The target is the GED domain of Phragmoplastin DRP1E from Arabidopsis thaliana.

Target sequence: FRRIASNVSAYVNMVSDTLRNTIPKACVYCQVRQAKLALLNYFYSQISKREGKQLGQLLDEDPALMDRRLECAKRLELYKKARDEIDAVAWVR

Starting minibinder sequence: SGGDEDDEEEKEKLKKKLRHTIRVLDRVLKLDKEENKAADEDIEELEDEKEGDDEEIDSEIEEFENQIEDANERNAELNFKKRELQKSLKELS

Folding the sequences together gives this model.
């Protein structure tokens, strides 16, 4: 039993290390996409102020862009939660 | 008798660690799949915007394609590790 438990514990630690190395990379991908979508929204907002009400209404009414931004933010939060959970596993004896 | 009770407690702790690690793996696998869908959508938009030869758009498409390949390789590794953890959990049952 102790030899089996030791081998399994070492394997779990290796998996935890793999996740610790890969989750931050996925978070960076999500953060870059989120920043790109936020920057795009900012530019559309600036164009709306200069070109008047009608262009601003068009940009404000793009539900597909809003859905993509919300989905990206949700994924980023879930990656962060997974990171926190795997860190907690490393402290379970 | 006292050793058996300590072994059973350690066995339960290890099973909790395995189940938690498997849960985190499942979440990361799902999130990576969703991120790949977002990258595919980004590629489709870039291809729709492309007119003829455009080195800047081609370079952005390549970056997303590399991101998807990296995630696919990671997901194959994580799936293999998940199956090994599930096997270990059965052996401890």
């Amino acid at each position: 039993f102790r030899r089996i438990a030791s081998n399994v514990s070492a394997y779990v630690n290796m998996v935890s290390d793999t996740l610790r190395n890969t989750i931050p990379k996925a978070c960076v991908y999500c953060q870059v996409r989120q920043a790109k979508l936020a920057l795009l929204n900012y530019f559309y907002s600036q164009i709306s102020k200069r070109e008047g009400k009608q262009l601003g209404q068009l940009l404000d009414e793009d539900p597909a862009l809003m859905d993509r931004r919300l989905e990206c933010a949700k994924r980023l939060e879930l990656y962060k939660k997974a990171r926190d959970e795997i860190d907690a596993v490393a402290w379970v004896r | 008798s006292g050793g058996d009770e300590d072994d059973e407690e350690e066995k339960e702790k290890l099973k909790k660690k395995l189940r938690h690690t498997i849960r985190v793996l499942d979440r990361v696998l799902k999130l990576d799949k969703e991120e790949n869908k977002a990258a595919d959508e980004d590629i489709e938009e870039l291809e729709d915007e492309k007119e003829g030869d455009d080195e800047e758009i081609d370079s952005e498409i390549e970056e997303f394609e590399n991101q998807i390949e990296d995630a696919n390789e990671r997901n194959a590794e994580l799936n293999f590790k998940k199956r090994e953890l599930q096997k270990s959990l059965k052996e401890l049952s």

Every structure and binding outcome described here comes from computation rather than experiment.

## Trial 1

The first edit changes the binder's glutamate 35 to phenylalanine. Glu35 forms salt bridges with the target's Arg33 and Arg75. The edit is predicted to make the binder far looser than the starting design, which remains the running best. No reliable bound structure emerges, plausibly because an uncharged ring cannot replace a carboxylate between arginines.

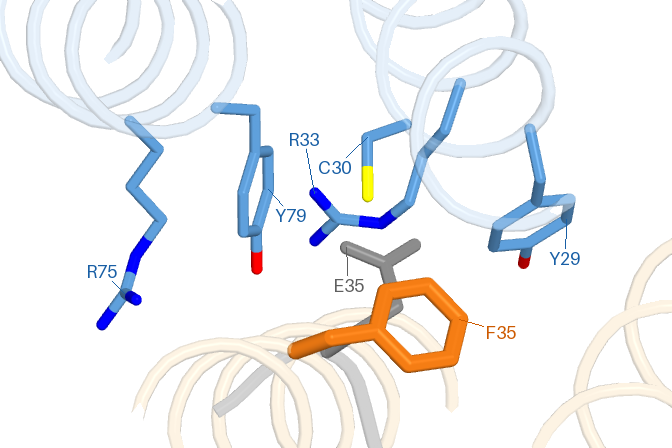
Glutamate 35 to phenylalanine, with the old side chain gray, the new one orange, and target Arg33, Arg75 and their neighbors blue. Only one of the repeated predictions is pictured each time, with dashes for its possible hydrogen bonds; a bond that most other predictions lack is treated as absent in the text.

## Trial 2

This trial changes glutamate 35 to tyrosine, again replacing the partner of target Arg33 and Arg75. Under this edit, the interface is expected to become much weaker. The binder again cannot be placed with confidence, suggesting that a hydroxyl on the ring is no substitute for negative charge.

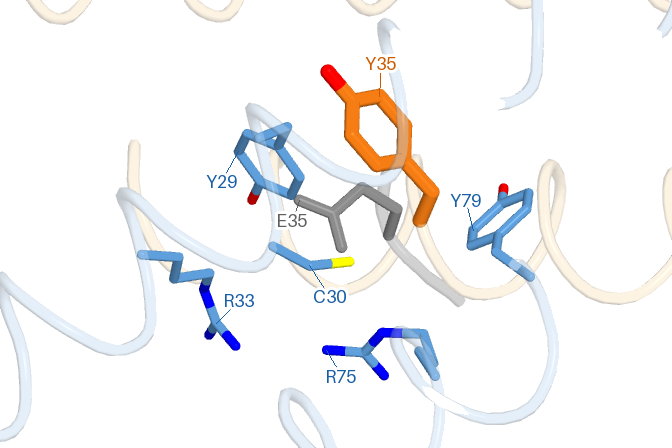
Glutamate 35 to tyrosine, with target Tyr29, Arg33, Arg75 and Tyr79.

## Trial 3

The edit is glutamate 10 to methionine, where the binder's first helix grazes target Phe1. Predicted binding afterward is, tentatively, unchanged. Methionine finds no lasting partner, so its hydrophobic side chain probably has little to contribute here.

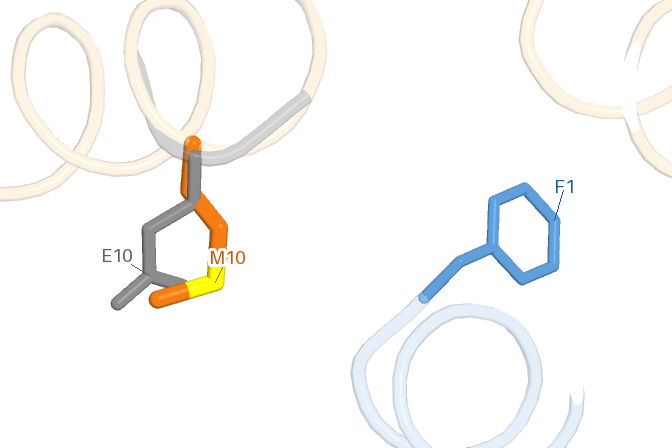
Glutamate 10 to methionine, with target Phe1.

## Trial 4

On the binder's second helix, glutamine 67 to histidine replaces a residue resting against target Tyr29. Our model suggests that the edit has little effect on recognition of the target. Histidine rests against the same ring, which apparently accepts either polar neighbor.

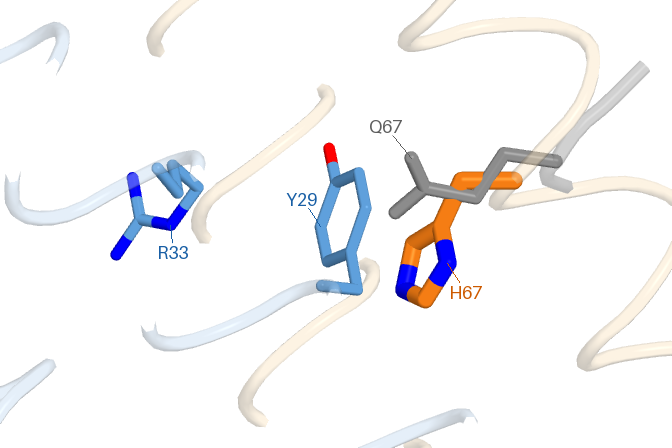
Glutamine 67 to histidine, with target Tyr29 and Arg33.

## Trial 5

Glycine 3 to serine alters a binder loop residue with no persistent target contact. The binder is predicted to be neither tighter nor looser than the running best. Serine also stays clear of the target, which likely explains the indifference.

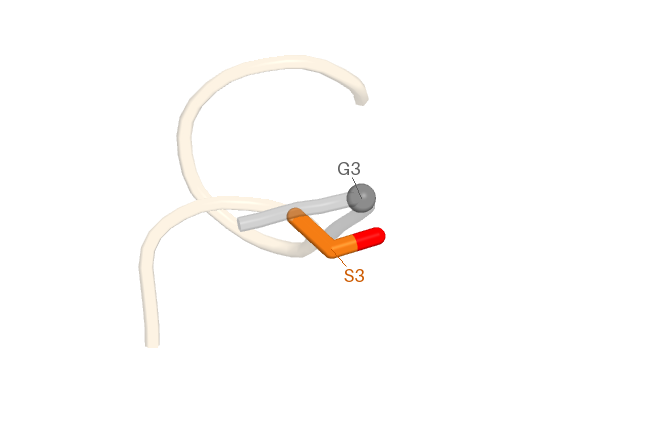
Glycine 3 to serine, with no target residue near enough to draw.

## Trial 6

The edit is valine 24 to isoleucine, where the first helix lies against target Ala82 and Ile86. The modelled interface becomes stronger, and this variant becomes the running best. Isoleucine keeps those contacts and also reaches target Glu85. Its extra carbon probably fills space while preserving valine's branched, hydrophobic character.

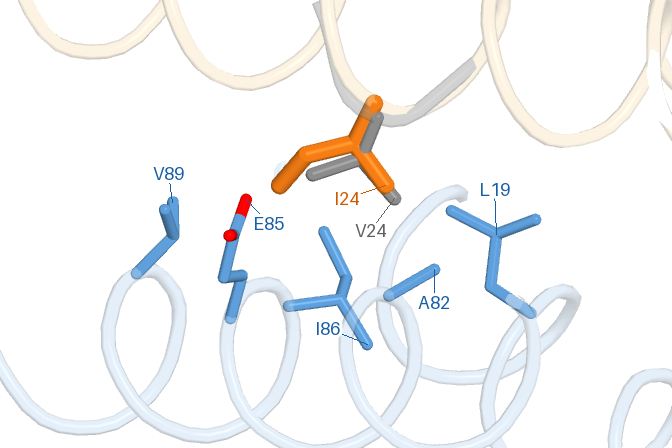
Valine 24 to isoleucine, with target Ala82, Glu85 and Ile86.

## Trial 7

Glutamate 60 to isoleucine changes a second-helix residue that has no regular partner on the target. Computed binding appears unchanged, and the edit is not kept. Isoleucine now leans on target Lys36, but contacts shift elsewhere, and binder Leu31 loses its backbone hydrogen bond to target Tyr79. An added contact need not bring a net gain.

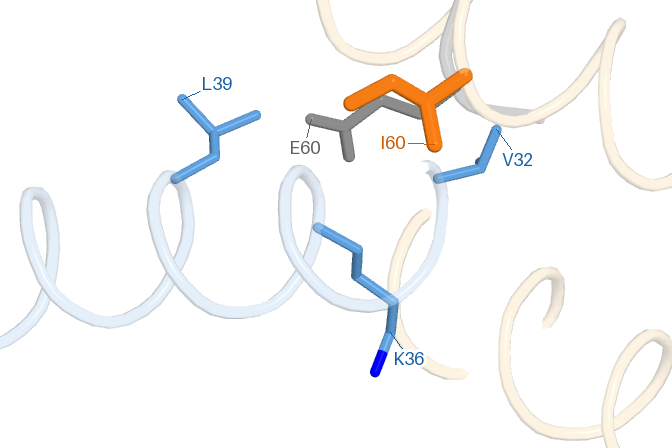
Glutamate 60 to isoleucine, with the old binder overlaid on the new pose beside target Val32, Lys36 and Leu39.

## Trial 8

This trial combines leucine 31 to isoleucine with arginine 74 to methionine. Binder Leu31 nestles against target Arg75, Leu78 and Tyr79, while binder Arg74 touches target Thr22. Our model suggests that the pair severely hinders recognition. There is no dependable complex to inspect, and this trial cannot divide the blame between the edits.

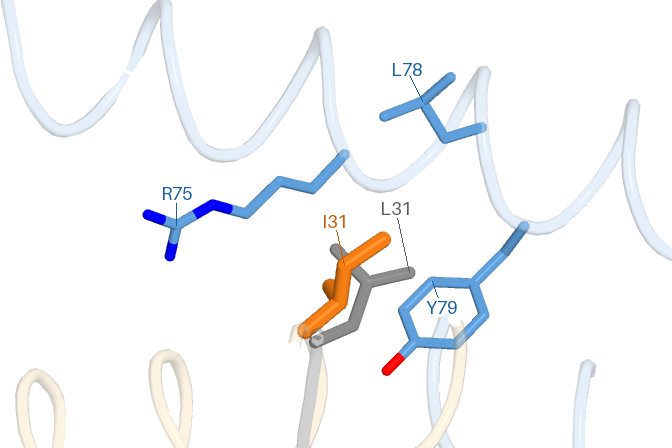
Leucine 31 to isoleucine, with target Arg75, Leu78 and Tyr79.

## Trial 9

The edit is aspartate 32 to methionine. Binder Asp32 hydrogen-bonds to target Tyr79 through both backbone and side chain. The predicted result is a looser binder than the running best. Methionine keeps the backbone bond and lies against target Thr22 and Tyr79. The position may prefer a charged or polar side chain, though the contacts do not settle the cause.

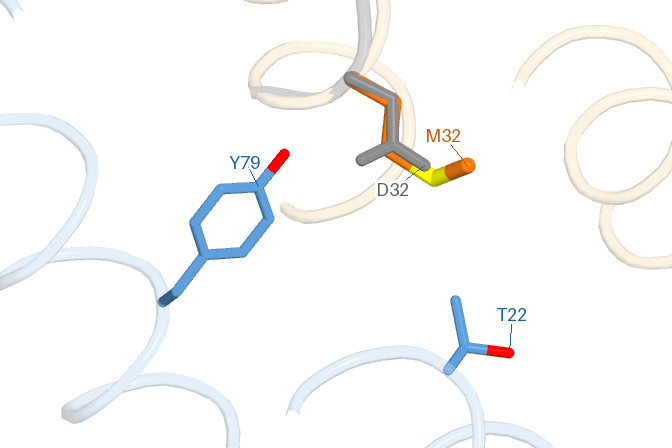
Aspartate 32 to methionine, with target Thr22 and Tyr79.

## Trial 10

Histidine 20 to arginine comes with alanine 38 to glutamate. Binder His20 sits against target Val89, and binder Ala38 only brushes target Arg33 and Arg75. The interface is expected to become neither stronger nor weaker, so the running best stands. The new arginine keeps the valine contact. The glutamate forms a salt bridge with target Arg68 but approaches the negative target Glu71, so gains and costs may cancel.

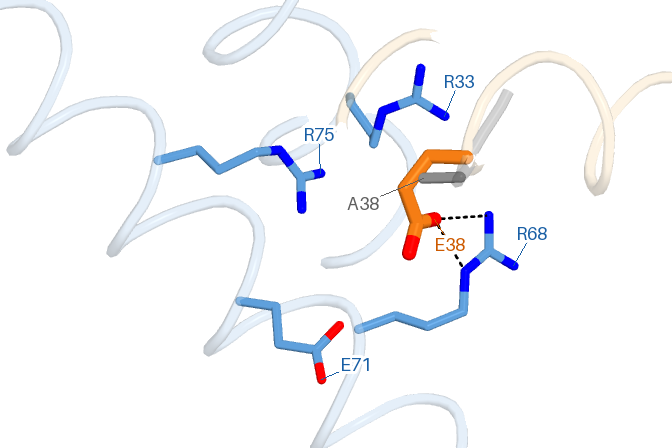
Alanine 38 to glutamate, with target Arg33, Arg68, Glu71 and Arg75.

## Trial 11

Alanine 38 to glutamate now comes alone, replacing the small side chain near target Arg33 and Arg75. Predicted binding is slightly improved, and the edit is carried forward. Glutamate lies along target Arg33 and forms a salt bridge with target Arg68. A longer, acidic side chain likely suits this positive patch.

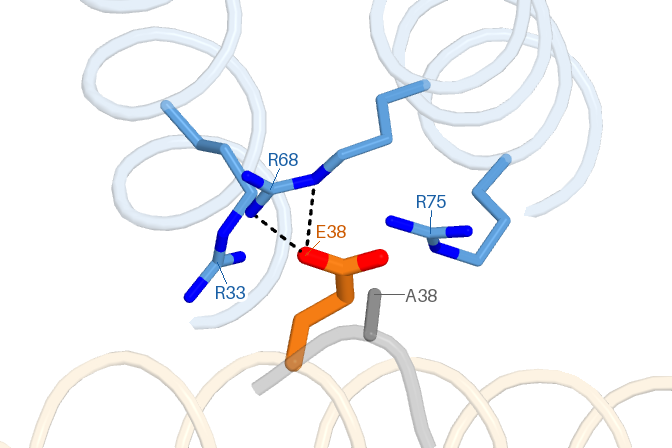
Alanine 38 to glutamate, with target Arg33, Arg68 and Arg75.

## Trial 12

Leucine 18 to isoleucine reshapes a binder side chain touching target Val8. Our model suggests that recognition is essentially unaffected, and leucine stays. Isoleucine meets the same valine, so hydrophobic character may matter more here than the position of the branch.

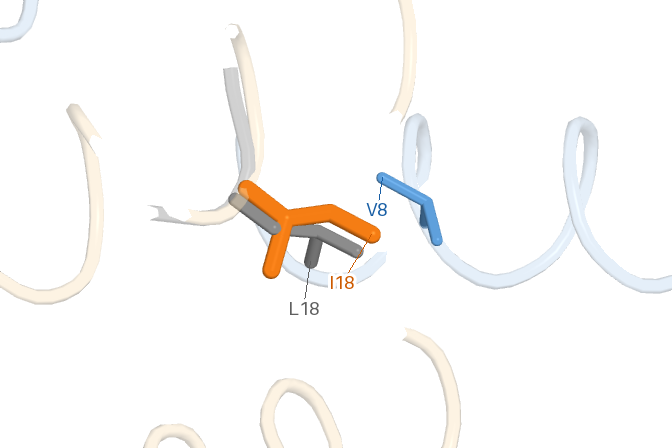
Leucine 18 to isoleucine, with target Val8.

## Trial 13

Glutamate 91 to glutamine removes a charge near the binder's end, where it skims target Ile4. The modelled binder is about as tight as the running best, which is retained. Glutamine settles against that isoleucine, but this peripheral contact seems to add little.

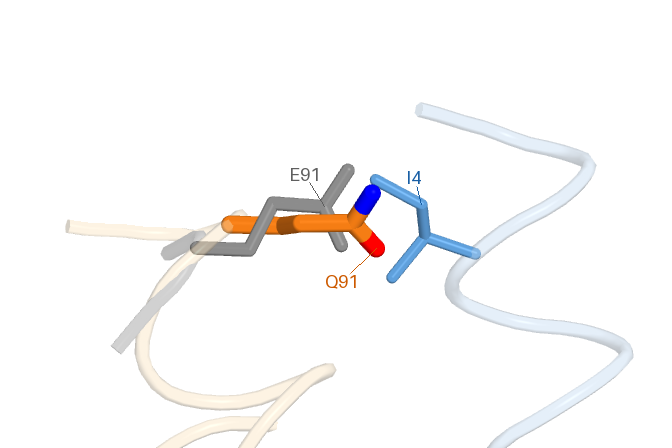
Glutamate 91 to glutamine, with target Ile4.

## Trial 14

The edit is lysine 17 to methionine. Binder Lys17 touches target Val12 and Val89 and hydrogen-bonds to the backbone of target Val92. The computed interface becomes neither stronger nor weaker, and lysine stays. Methionine retains only the contact with target Val89, suggesting that the hydrogen bond is dispensable.

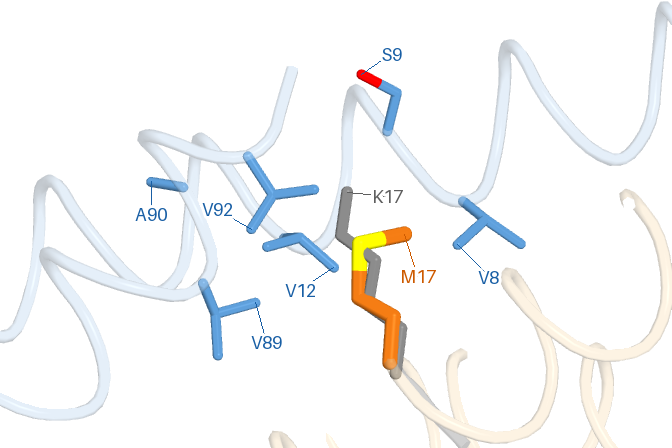
Lysine 17 to methionine, with target Val12, Val89 and Val92.

## Trial 15

Leucine 31 to isoleucine now comes alone, at the binder position that meets target Arg75, Leu78 and Tyr79. Predicted binding is reduced. Isoleucine keeps these neighbors, but the backbone hydrogen bonds from binder positions 31 and 32 to target Tyr79 disappear. Trial 7 loses the first of these without penalty, so the likelier cause is shape: branching next to the backbone may disturb the local fit.

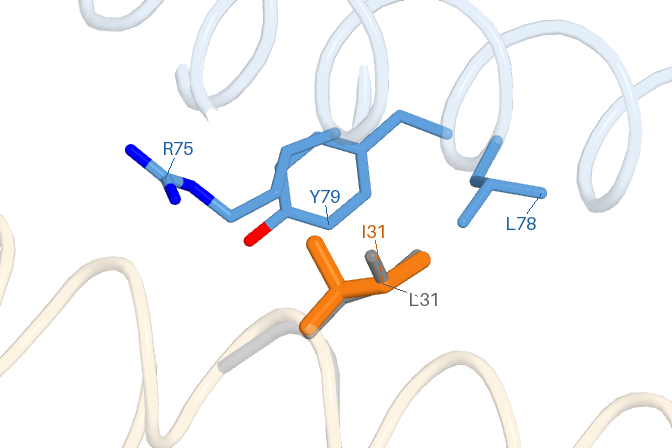
Leucine 31 to isoleucine, with target Arg75, Leu78 and Tyr79.

## Trial 16

This trial pairs histidine 20 to arginine with glutamate 49 to alanine. Binder His20 touches target Val89, whereas binder Glu49 has no stable target contact. Our model suggests that the pair hinders recognition. Arginine still meets the valine and alanine finds no partner, so contacts at the edited sites do not explain the loss.

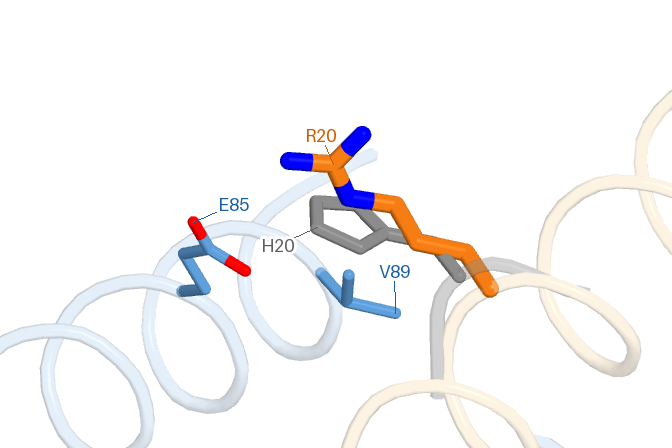
Histidine 20 to arginine, with target Glu85 and Val89.

## Trial 17

Histidine 20 to arginine now accompanies aspartate 32 to lysine. The histidine rests on target Val89, and the aspartate hydrogen-bonds to target Tyr79. The pair is predicted to make a tighter binder than the running best, and both edits are carried forward.

Arginine keeps the valine contact, while lysine gives up the hydrogen bonds and only grazes target Thr22 and Tyr79. Farther away, binder Asp7 gains a salt bridge with target Arg2. The local contacts offer no clear reason for the gain. Earlier pairs containing binder Arg20 bring no improvement, which hints at the lysine, but neither edit is tested alone.

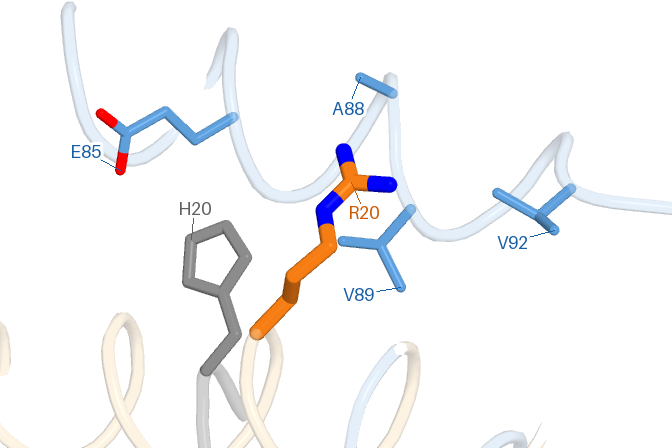
Histidine 20 to arginine, with target Glu85, Ala88, Val89 and Val92.

## Trial 18

Glutamate 45 to aspartate shortens a binder side chain that forms a salt bridge with target Arg68. Computed binding appears unchanged, and glutamate stays. Aspartate makes the same bridge, so charge probably matters more here than length.

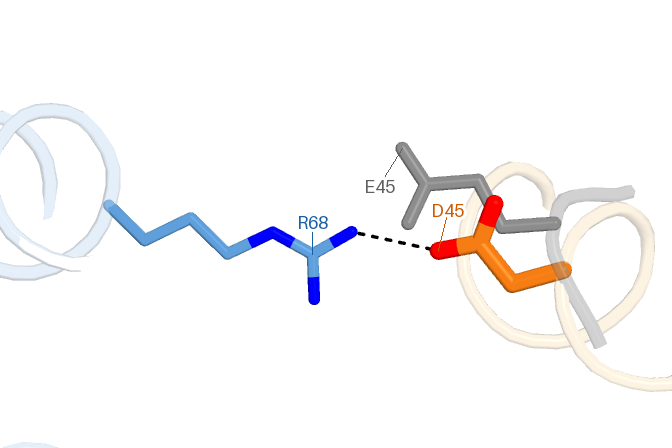
Glutamate 45 to aspartate, with target Arg68.

## The overall best

The best design is that of trial 17. It carries histidine 20 to arginine, valine 24 to isoleucine, aspartate 32 to lysine and alanine 38 to glutamate. It is predicted to bind far better than the start, with a confidently modelled interface.

Final sequence: SGGDEDDEEEKEKLKKKLRRTIRILDRVLKLKKEENKEADEDIEELEDEKEGDDEEIDSEIEEFENQIEDANERNAELNFKKRELQKSLKELS

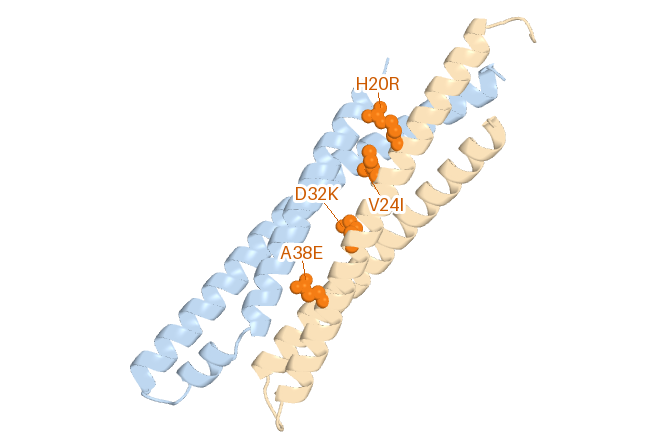
The whole final complex, with the target pale blue, the binder pale orange, and side chains that differ from the start as orange spheres.

## What the target wants

The predictions favor a first helix that presents a hydrophobic stretch followed by an acidic one. Binder Leu14, Leu18, Leu25 and Val28 cover target Val8, Val12, Leu19 and Ile23, supported by second-helix Leu85 against target Tyr11 and Val15. Shape preferences are local: isoleucine is favored over valine at binder position 24, leucine over isoleucine at 31, and either leucine or isoleucine serves at 18.

Acidic side chains are favored at binder positions 35, 38, 42 and 45, facing the patch formed by target Arg33, Arg68 and Arg75, although position 42 is untested. Binder Arg20 and Lys32 are supported only as a pair. Above all, the predictions argue against phenylalanine or tyrosine at binder position 35, and they also disfavor isoleucine at 31 and methionine at 32.